Editing an antibody Fv against a stress-response A/B barrel protein

Our target is a stress-response A/B barrel domain-containing protein from Verrucomicrobiota, or possibly one domain of it: MMHLASLTRKLMFLPNACTNTIALRIVTAMFSHVVIFWTQTDVPNATEQLLAGAEKYLKPCPGVLHYHCGRMADSHRDVVDQSYQVALNLVFEDRAAQDDYQTHPLHVEFVEKIFKTCCERVVVYDFEN

Our starting antibody Fv, numbered sequentially along each chain, is: VH: EVHLQQSGPELVKPGASVKMSCKTSGYTSTDYSMHWMKQSHGKSLEWIGGIDSVFGIITYNQKFKVRATLTVGRSSSTAYMDLRSLTSEDSAVYYCVRMALLYGSPEDVWGAGTTVTVSS VL: DIVLTQSPGSLTVSLGQRATISCRASESVTFEGLKFMHWYQQKPGQSPKLLIYRASNLAFGIPARFNGSGSGTDFALTINPVEADDVATYFCQQDLFSKITFGGGTKLEIK

Predicted starting complex, target first:
């Protein structure tokens, strides 16, 4: 009869097949939401407030699988846009999760309290598998 | 309940300055913004500027930026607007407006307005 | 600045009829599925009162005969049925960024 230690070794040798199947389904369903922010020149510390606001209000939103918000990187190849200040990258399980995010009270708080004050231009890029 | 008490009417000459006040009383939240609106007789509203309470960020309508100064006295719960170099075109009612959110829904409170008359 | 153009400038309707007021923005006032267009009512001698926020949501205490609609740059306020208490001037207002602007207003009168 197989004891617990033997079962654990068996699961360790099999996990890649199950993990690969699960990971493949997750990858093929993902919805990415990228937001590029230009901050108002007349607002002191707009970049810092935007970063702090995204961390406070957007990161804890339900359905966010991956969160990255950062300053424009110092990158100078010809095709690299260097005109913005902050970028946000959110990944959701699917479009429905992203739609729920848009109406969520935390997202509304971010837009009303942070975005409207700090920003003068915005561009959104949505993409999916 | 929140109430905004605005300072009384002003009668001034061209070139003068006026400083209006807007005192908040009653229950208040800590996350709000105070805005000033101009309304000339029989016309629409024009936004002058606003101050948010969280970081004290001040934003101005570019038309007024040179002549208007918004401040708050936090201990007195009073917002102020100083408008300088007045002309007859500045004759209007000036409203203060407290804008806040409760669970994503706006809760606006308007003052009764301060009438400013600029005459020679 | 985002320019808001209201039409008509004035409107006369009978009690119990439908009144429709249009507001066109010079550029989109939508971000992240939120429509930053609002409607205010102002009666003579009074401060403006919020009726509709974010295009279609009734403000607290506003009767359901007020209805907001629209998307992109085109928005409307509908009052149905019109009652005597609705005699007022109506303004659209946008606040997508820090620069708040208002429409020119529409006076509603009862015949």
């Amino acid at each position: 009869m197989m004891h617990l230690a033997s079962l654990t070794r068996k699961l360790m040798f099999l996990p890649n097949a199950c993990t690969n199947t699960i990971a493949l389904r997750i990858v093929t369903a993902m919805f990415s939401h990228v937001v590029i922010f230009w901050t108002q020149t007349d607002v002191p510390n707009a970049t810092e407030q935007l970063l702090a606001g995204a961390e406070k209000y957007l990161k804890p939103c339900p359905g966010v699988l991956h969160y990255h918000c950062g300053r424009m990187a110092d990158s100078h190849r010809d095709v690299v846009d260097q005109s913005y200040q902050v970028a946000l990258n959110l990944v959701f399980e699917d479009r429905a999760a992203q739609d729920d995010y848009q109406t969520h009270p935390l997202h509304v708080e971010f837009v009303e309290k942070i975005f409207k004050t700090c920003c003068e231009r915005v561009v959104v890029y949505d993409f999916e598998n | 309940e929140v109430h905004l008490q605005q300072s009384g009417p002003e009668l001034v000459k061209p070139g003068a300055s006026v400083k209006m006040s807007c005192k908040t009383s009653g229950y208040t939240s800590t996350d709000y913004s105070m805005h000033w609106m101009k309304q000339s007789h029989g016309k629409s509203l024009e936004w002058i500027g606003g101050i948010d309470s969280v970081f004290g960020i001040i934003t101005y309508n570019q038309k007024f930026k040179v002549r208007a100064t918004l401040t708050v006295g936090r201990s007195s719960s009073t917002a102020y607007m100083d408008l300088r170099s007045l002309t007859s075109e500045d004759s209007a009612v000036y409203y203060c407006v407290r804008m806040a959110l409760l669970y994503g829904s706006p809760e606006d409170v308007w003052g009764a307005g301060t009438t400013v008359t600029v005459s020679s | 600045d985002i320019v808001l153009t209201q039409s008509p400038g004035s409107l006369t309707v009978s009690l119990g009829q439908r009144a429709t007021i249009s507001c066109r923005a010079s550029e989109s006032v939508t971000f992240e599925g939120l429509k930053f267009m609002h409607w205010y009512q102002q009666k003579p001698g009074q401060s403006p009162k919020l009726l509709i926020y974010r295009a279609s949501n009734l403000a607290f205490g506003i009767p359901a005969r007020f209805n907001g609609s629209g998307s992109g740059t085109d928005f409307a306020l509908t009052i149905n049925p019109v009652e005597a208490d609705d005699v007022a001037t109506y303004f659209c207002q946008q606040d997508l960024f820090s620069k708040i602007t208002f429409g020119g207003g529409t006076k509603l009168e009862i015949k």

Every structure and outcome here comes from a model's prediction, and none from an experiment.

We begin with Y to H at position H:103, and predicted affinity for the target is maintained. H: and L: mark the antibody's heavy and light chains, and residues without a prefix belong to the target. We compare each mutant with the parent sequence, meaning the best design so far. The tyrosine, in CDR-H3, only grazes E109, and the histidine makes no lasting contact, so there seems to be little to lose. The parent sequence stays.

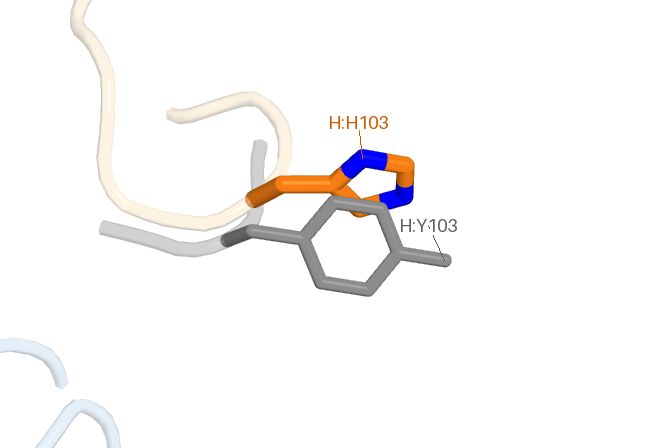
Y to H at position H:103, with no target residue near enough to draw; close-ups show the old side chain in gray, the new one in orange and target residues in blue. Here and below, any dashes link polar atoms that lie close in one sampled model; the text follows the consensus of the predictions, so the two can differ.

Now take three edits together: E to Q at position L:32, L to Y at position L:34 and D to N at position L:95. Predicted binding worsens, and we keep none of them. In CDR-L1, the glutamine retains the hydrogen bonds to H33 and H107 but no longer lies against H33. The tyrosine still covers V108 and V111, and adds contact with H107 and a hydrogen bond to the Q102 backbone. In CDR-L3, the asparagine removes a like charge near E112 but gives up a salt bridge with K116. Losing that charge pair is a plausible cause, though we cannot separate the edits.

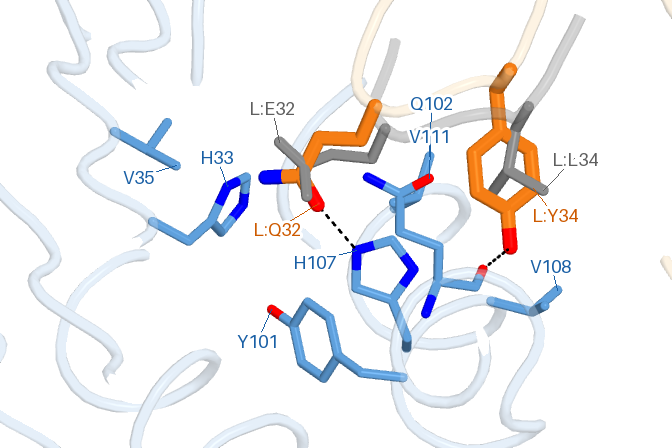
E to Q at position L:32 and L to Y at position L:34, with H33, Q102, H107, V108 and V111.

In the mutant with F to Y at position L:97, predicted recognition of the target is intact. Either ring lies against F115, C119, E120 and R121, where a target helix gives way to a strand. The added hydroxyl appears to fit without contributing anything, and the parent sequence is unchanged.

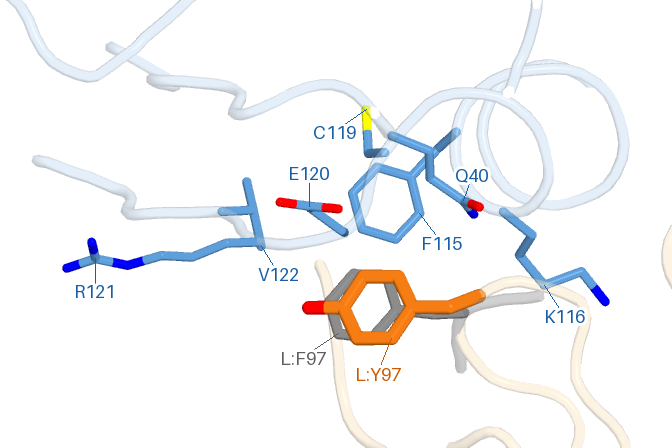
F to Y at position L:97, with F115, C119, E120 and R121.

Next come T to R at position H:59, G to L at position H:104 and F to I at position L:97. Predicted affinity is maintained, and the edits are set aside. In CDR-H2, the threonine only brushes V43 and T117, whereas the arginine reaches Q40, forms a salt bridge with D42 and hydrogen bonds to the T117 backbone. The leucine gives CDR-H3 contact with P105 and E109. But the isoleucine keeps only E120 from the ring's footprint, and L:D95 loses its close packing with K116. Gains and losses may be cancelling.

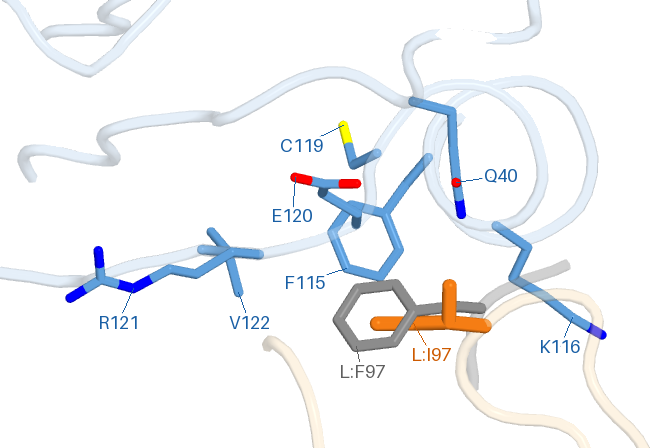
F to I at position L:97, with F115, C119, E120 and R121.

With I to P at position H:57, predicted binding holds. The isoleucine in CDR-H2 touches V43, Q49 and T117, while the compact proline reaches only V43. That suggests the other contacts add little from this position. We stay with the parent sequence.

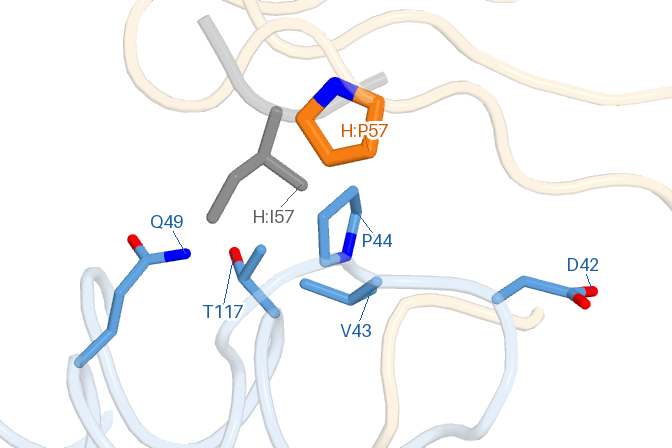
I to P at position H:57, with V43, Q49 and T117.

In the mutant with F to L at position H:55, also in CDR-H2, predicted recognition is better. The phenylalanine rests only against Q49. The leucine keeps that contact and also meets I114 and T117 on the target helix. A smaller, branched hydrophobic side chain probably settles into this spot more easily than a flat ring. This mutant becomes the parent sequence.

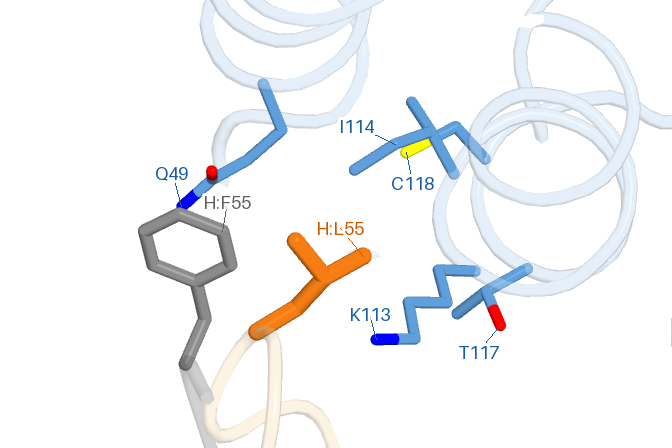
F to L at position H:55, with Q49, I114 and T117.

We turn to E to D at position L:32, where predicted affinity is maintained. Both acids hydrogen bond to H33 and H107 and lie against H107. The shorter side chain seems to serve these histidines just as well, but it offers no advantage here and is not adopted.

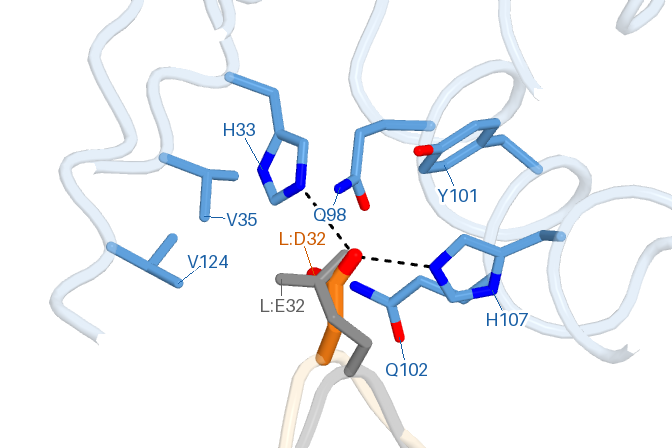
E to D at position L:32, with H33 and H107.

With D to N at position H:52, predicted binding improves. The aspartate, in CDR-H2, has only a faint association with K113 and T117. The asparagine hydrogen bonds to the backbone of K113 and to T117. An amide can donate hydrogen bonds, which a charged carboxylate cannot, so it probably suits the exposed oxygens at this end of the helix. The edit joins H:L55 in the parent sequence.

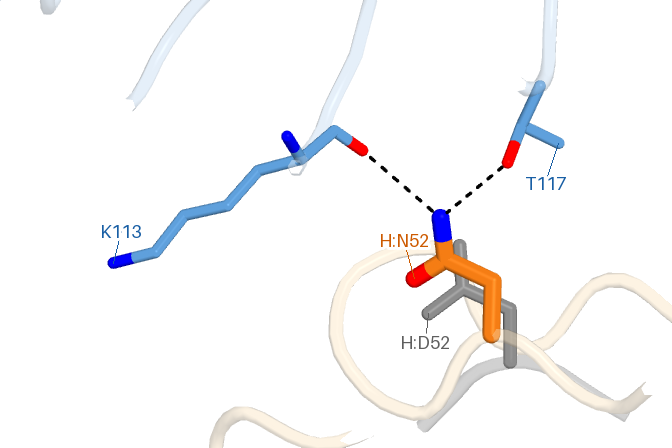
D to N at position H:52, with K113 and T117.

Consider V to A at position H:54, L to Y at position L:34 and F to L at position L:36. In this mutant, predicted recognition is intact, and the parent sequence stands. The alanine still touches K113. The tyrosine keeps V108 and V111, lies against H107, and hydrogen bonds to H107 and the Q102 backbone. The leucine in CDR-L1 keeps K116 but lets go of V111. Elsewhere, H:L55 leaves Q49, L:D95 loses its packing with K116, and the salt bridge from L:R54 to E112 disappears. The tyrosine's new contacts may offset these losses.

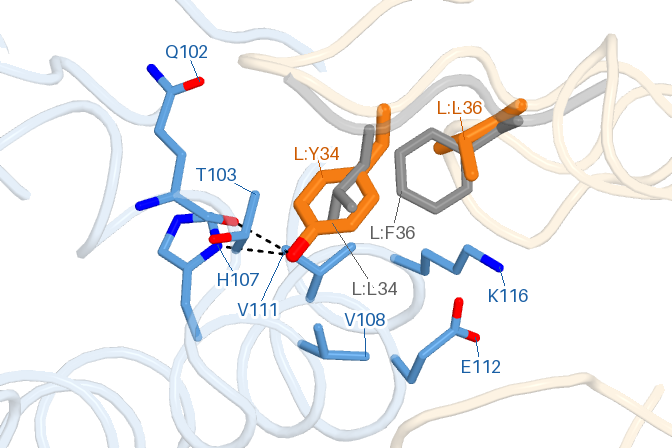
L to Y at position L:34 and F to L at position L:36, with Q102, H107, V108, V111 and K116.

Our next edit is T to G at position H:59, and predicted affinity worsens. The threonine's light touch on V43 and T117 is gone, while L:E32 gains contact with H33 and L:S98 with K116. These changes do not explain the result. Glycine may loosen the base of CDR-H2, which would fit with arginine being tolerated here in combination. We keep the threonine.

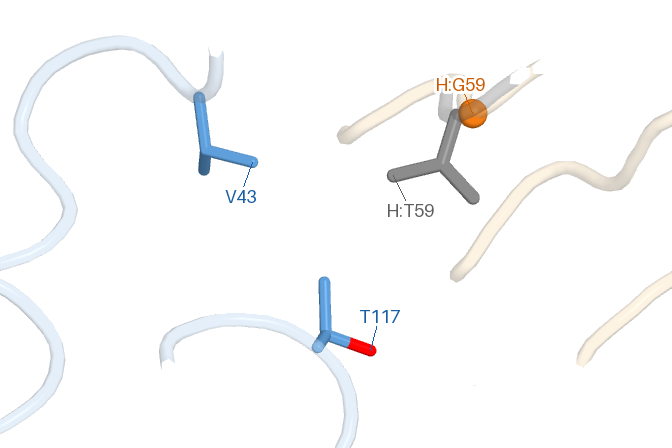
T to G at position H:59, with V43 and T117.

With F to E at position L:97, predicted binding worsens sharply, and the edit is dropped. The phenylalanine spans F115, C119, E120 and R121, and its backbone hydrogen bonds to Q40. The glutamate loses all of this and merely skims K116. Since tyrosine is tolerated, as is isoleucine alongside other edits, the likely problem is replacing a hydrophobic side chain with a negative charge beside F115 and E120.

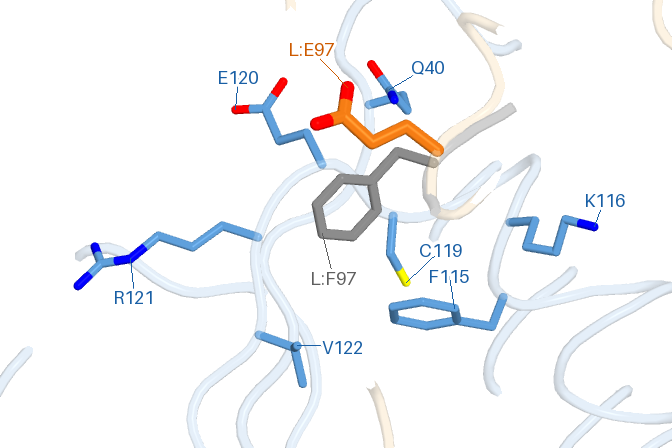
F to E at position L:97, with Q40, F115, K116, C119, E120 and R121.

In the mutant with F to S at position L:31, predicted recognition is intact. This CDR-L1 ring sits in a hydrophobic patch between helix and strands, formed by V35, V111, F115 and V122, which the serine hardly reaches. However, neighboring L:E32 picks up V111 and F115, giving up its hydrogen bond to H33 and its packing with H107. That rearrangement may compensate for the missing ring. The parent sequence keeps phenylalanine.

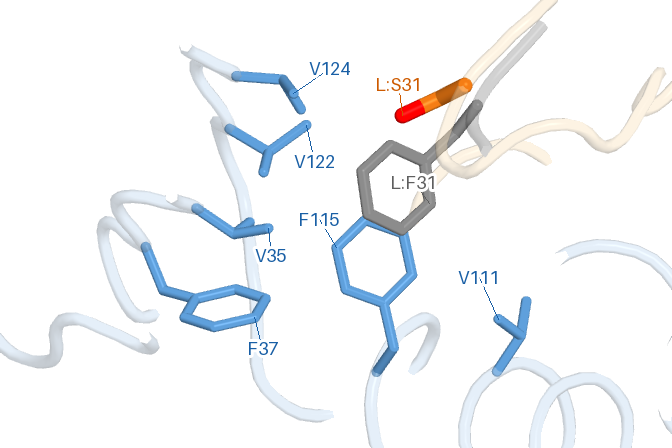
F to S at position L:31, with V35, V111, F115 and V122.

Now we have L to T at position L:34, and predicted affinity is maintained. The leucine covers V108 and V111, while the threonine has no stable partner. Again the neighbors respond: L:E32 gains contact with H33 and Q102, and the backbone of L:G33 hydrogen bonds to Q102. CDR-L1 seems able to sit against this surface in several ways. The edit is not carried forward.

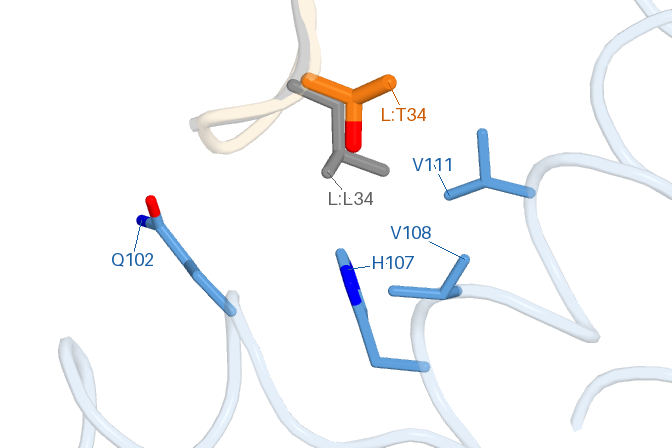
L to T at position L:34, with Q102, V108 and V111.

Take E to D at position L:32, L to I at position L:34 and F to L at position L:36. Predicted binding improves, and all three enter the parent sequence. In this comparison the glutamate hydrogen bonds only to H33, while the aspartate bonds to both H33 and H107. The isoleucine trades V108 for H107 and keeps V111, and the leucine retains the ring's contacts with V111 and K116. The aspartate alone made no difference in an earlier parent sequence, so we cannot credit any one edit. Together, these compact side chains may seat the loop more snugly.

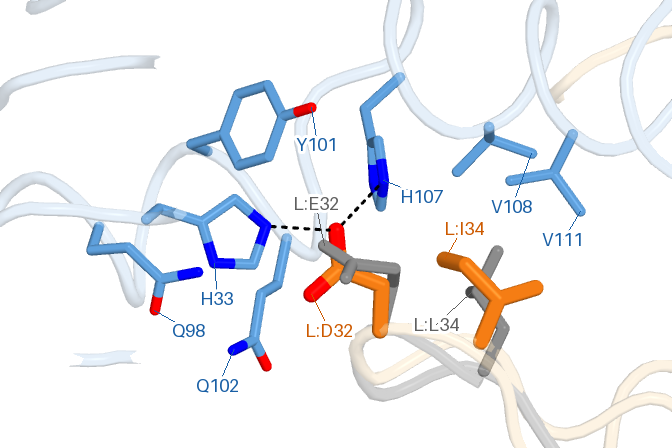
E to D at position L:32 and L to I at position L:34, with H33, H107, V108 and V111.

In the mutant with F to Y at position L:31, predicted recognition is intact. The tyrosine occupies the same patch of V35, V111, F115 and V122, and L:I34 gains contact with V108. With serine also tolerated, this position looks permissive despite its broad footprint. The parent sequence does not change.

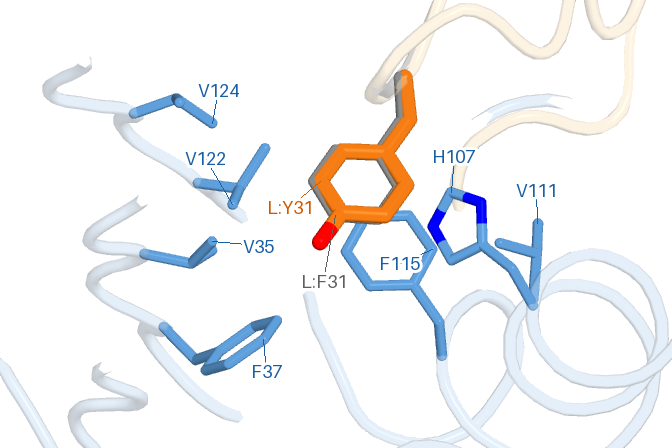
F to Y at position L:31, with V35, V111, F115 and V122.

Next is R to N at position L:54, and predicted affinity worsens. The arginine in CDR-L2 forms a salt bridge with E112, whereas the short, neutral asparagine finds no lasting partner. CDR-H3 contacts also change: H:L101 leaves K113 and gains V108 and E109, and H:Y103 loses P105 and V108. L:I34 picks up V108. An earlier mutant lost this bridge without a net penalty but kept the arginine, so the positive charge near E112, or the effect on CDR-H3, may matter too. We keep the arginine.

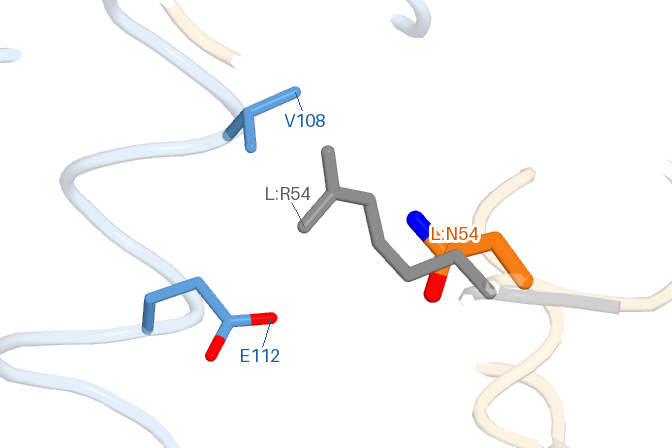
R to N at position L:54, with V108 and E112.

Our best design therefore carries five edits: D to N at position H:52, F to L at position H:55, E to D at position L:32, L to I at position L:34 and F to L at position L:36. It is predicted to bind far better than the starting Fv, and its interface is modelled with confidence.

Its sequence is: VH: EVHLQQSGPELVKPGASVKMSCKTSGYTSTDYSMHWMKQSHGKSLEWIGGINSVLGIITYNQKFKVRATLTVGRSSSTAYMDLRSLTSEDSAVYYCVRMALLYGSPEDVWGAGTTVTVSS VL: DIVLTQSPGSLTVSLGQRATISCRASESVTFDGIKLMHWYQQKPGQSPKLLIYRASNLAFGIPARFNGSGSGTDFALTINPVEADDVATYFCQQDLFSKITFGGGTKLEIK

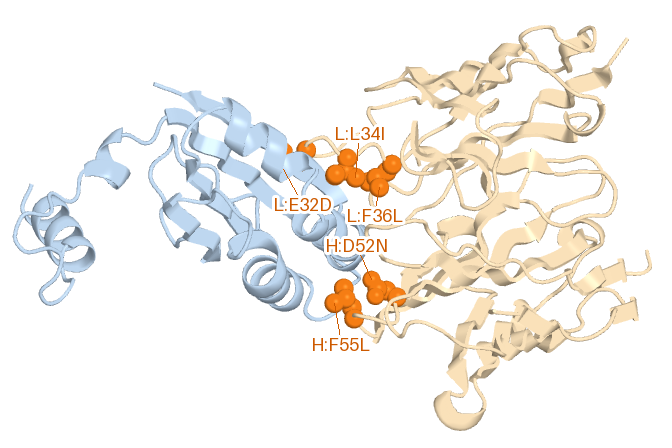
The whole final complex, with the target in pale blue, the antibody in pale orange and side chains that differ from the start as orange spheres.

So what does this target want? The predictions favor a binder that follows the helix from H107 to T117 and reaches onto the neighboring strands. In the heavy chain, they favor an amide at H:52 for the K113 backbone and T117, and a leucine at H:55 against Q49, I114 and T117. In the light chain, they favor a hydrophobic side chain at L:97 beside F115, with either phenylalanine or tyrosine serving, and an arginine at L:54 facing E112. CDR-L1 fares best with a short acid at L:32 for H33 and H107, combined with branched hydrophobic residues at L:34 and L:36 around V111.

The salt bridges from H:D31 to K113, H:K65 to D42 and L:D95 to K116 appear in both the starting and final models, though none is tested alone. L:31, H:57 and H:103 tolerate the replacements tried. Above all, the predictions argue for avoiding a negative charge at L:97, and also glycine at H:59, loss of the arginine at L:54, and the combination of L:Q32, L:Y34 and L:N95.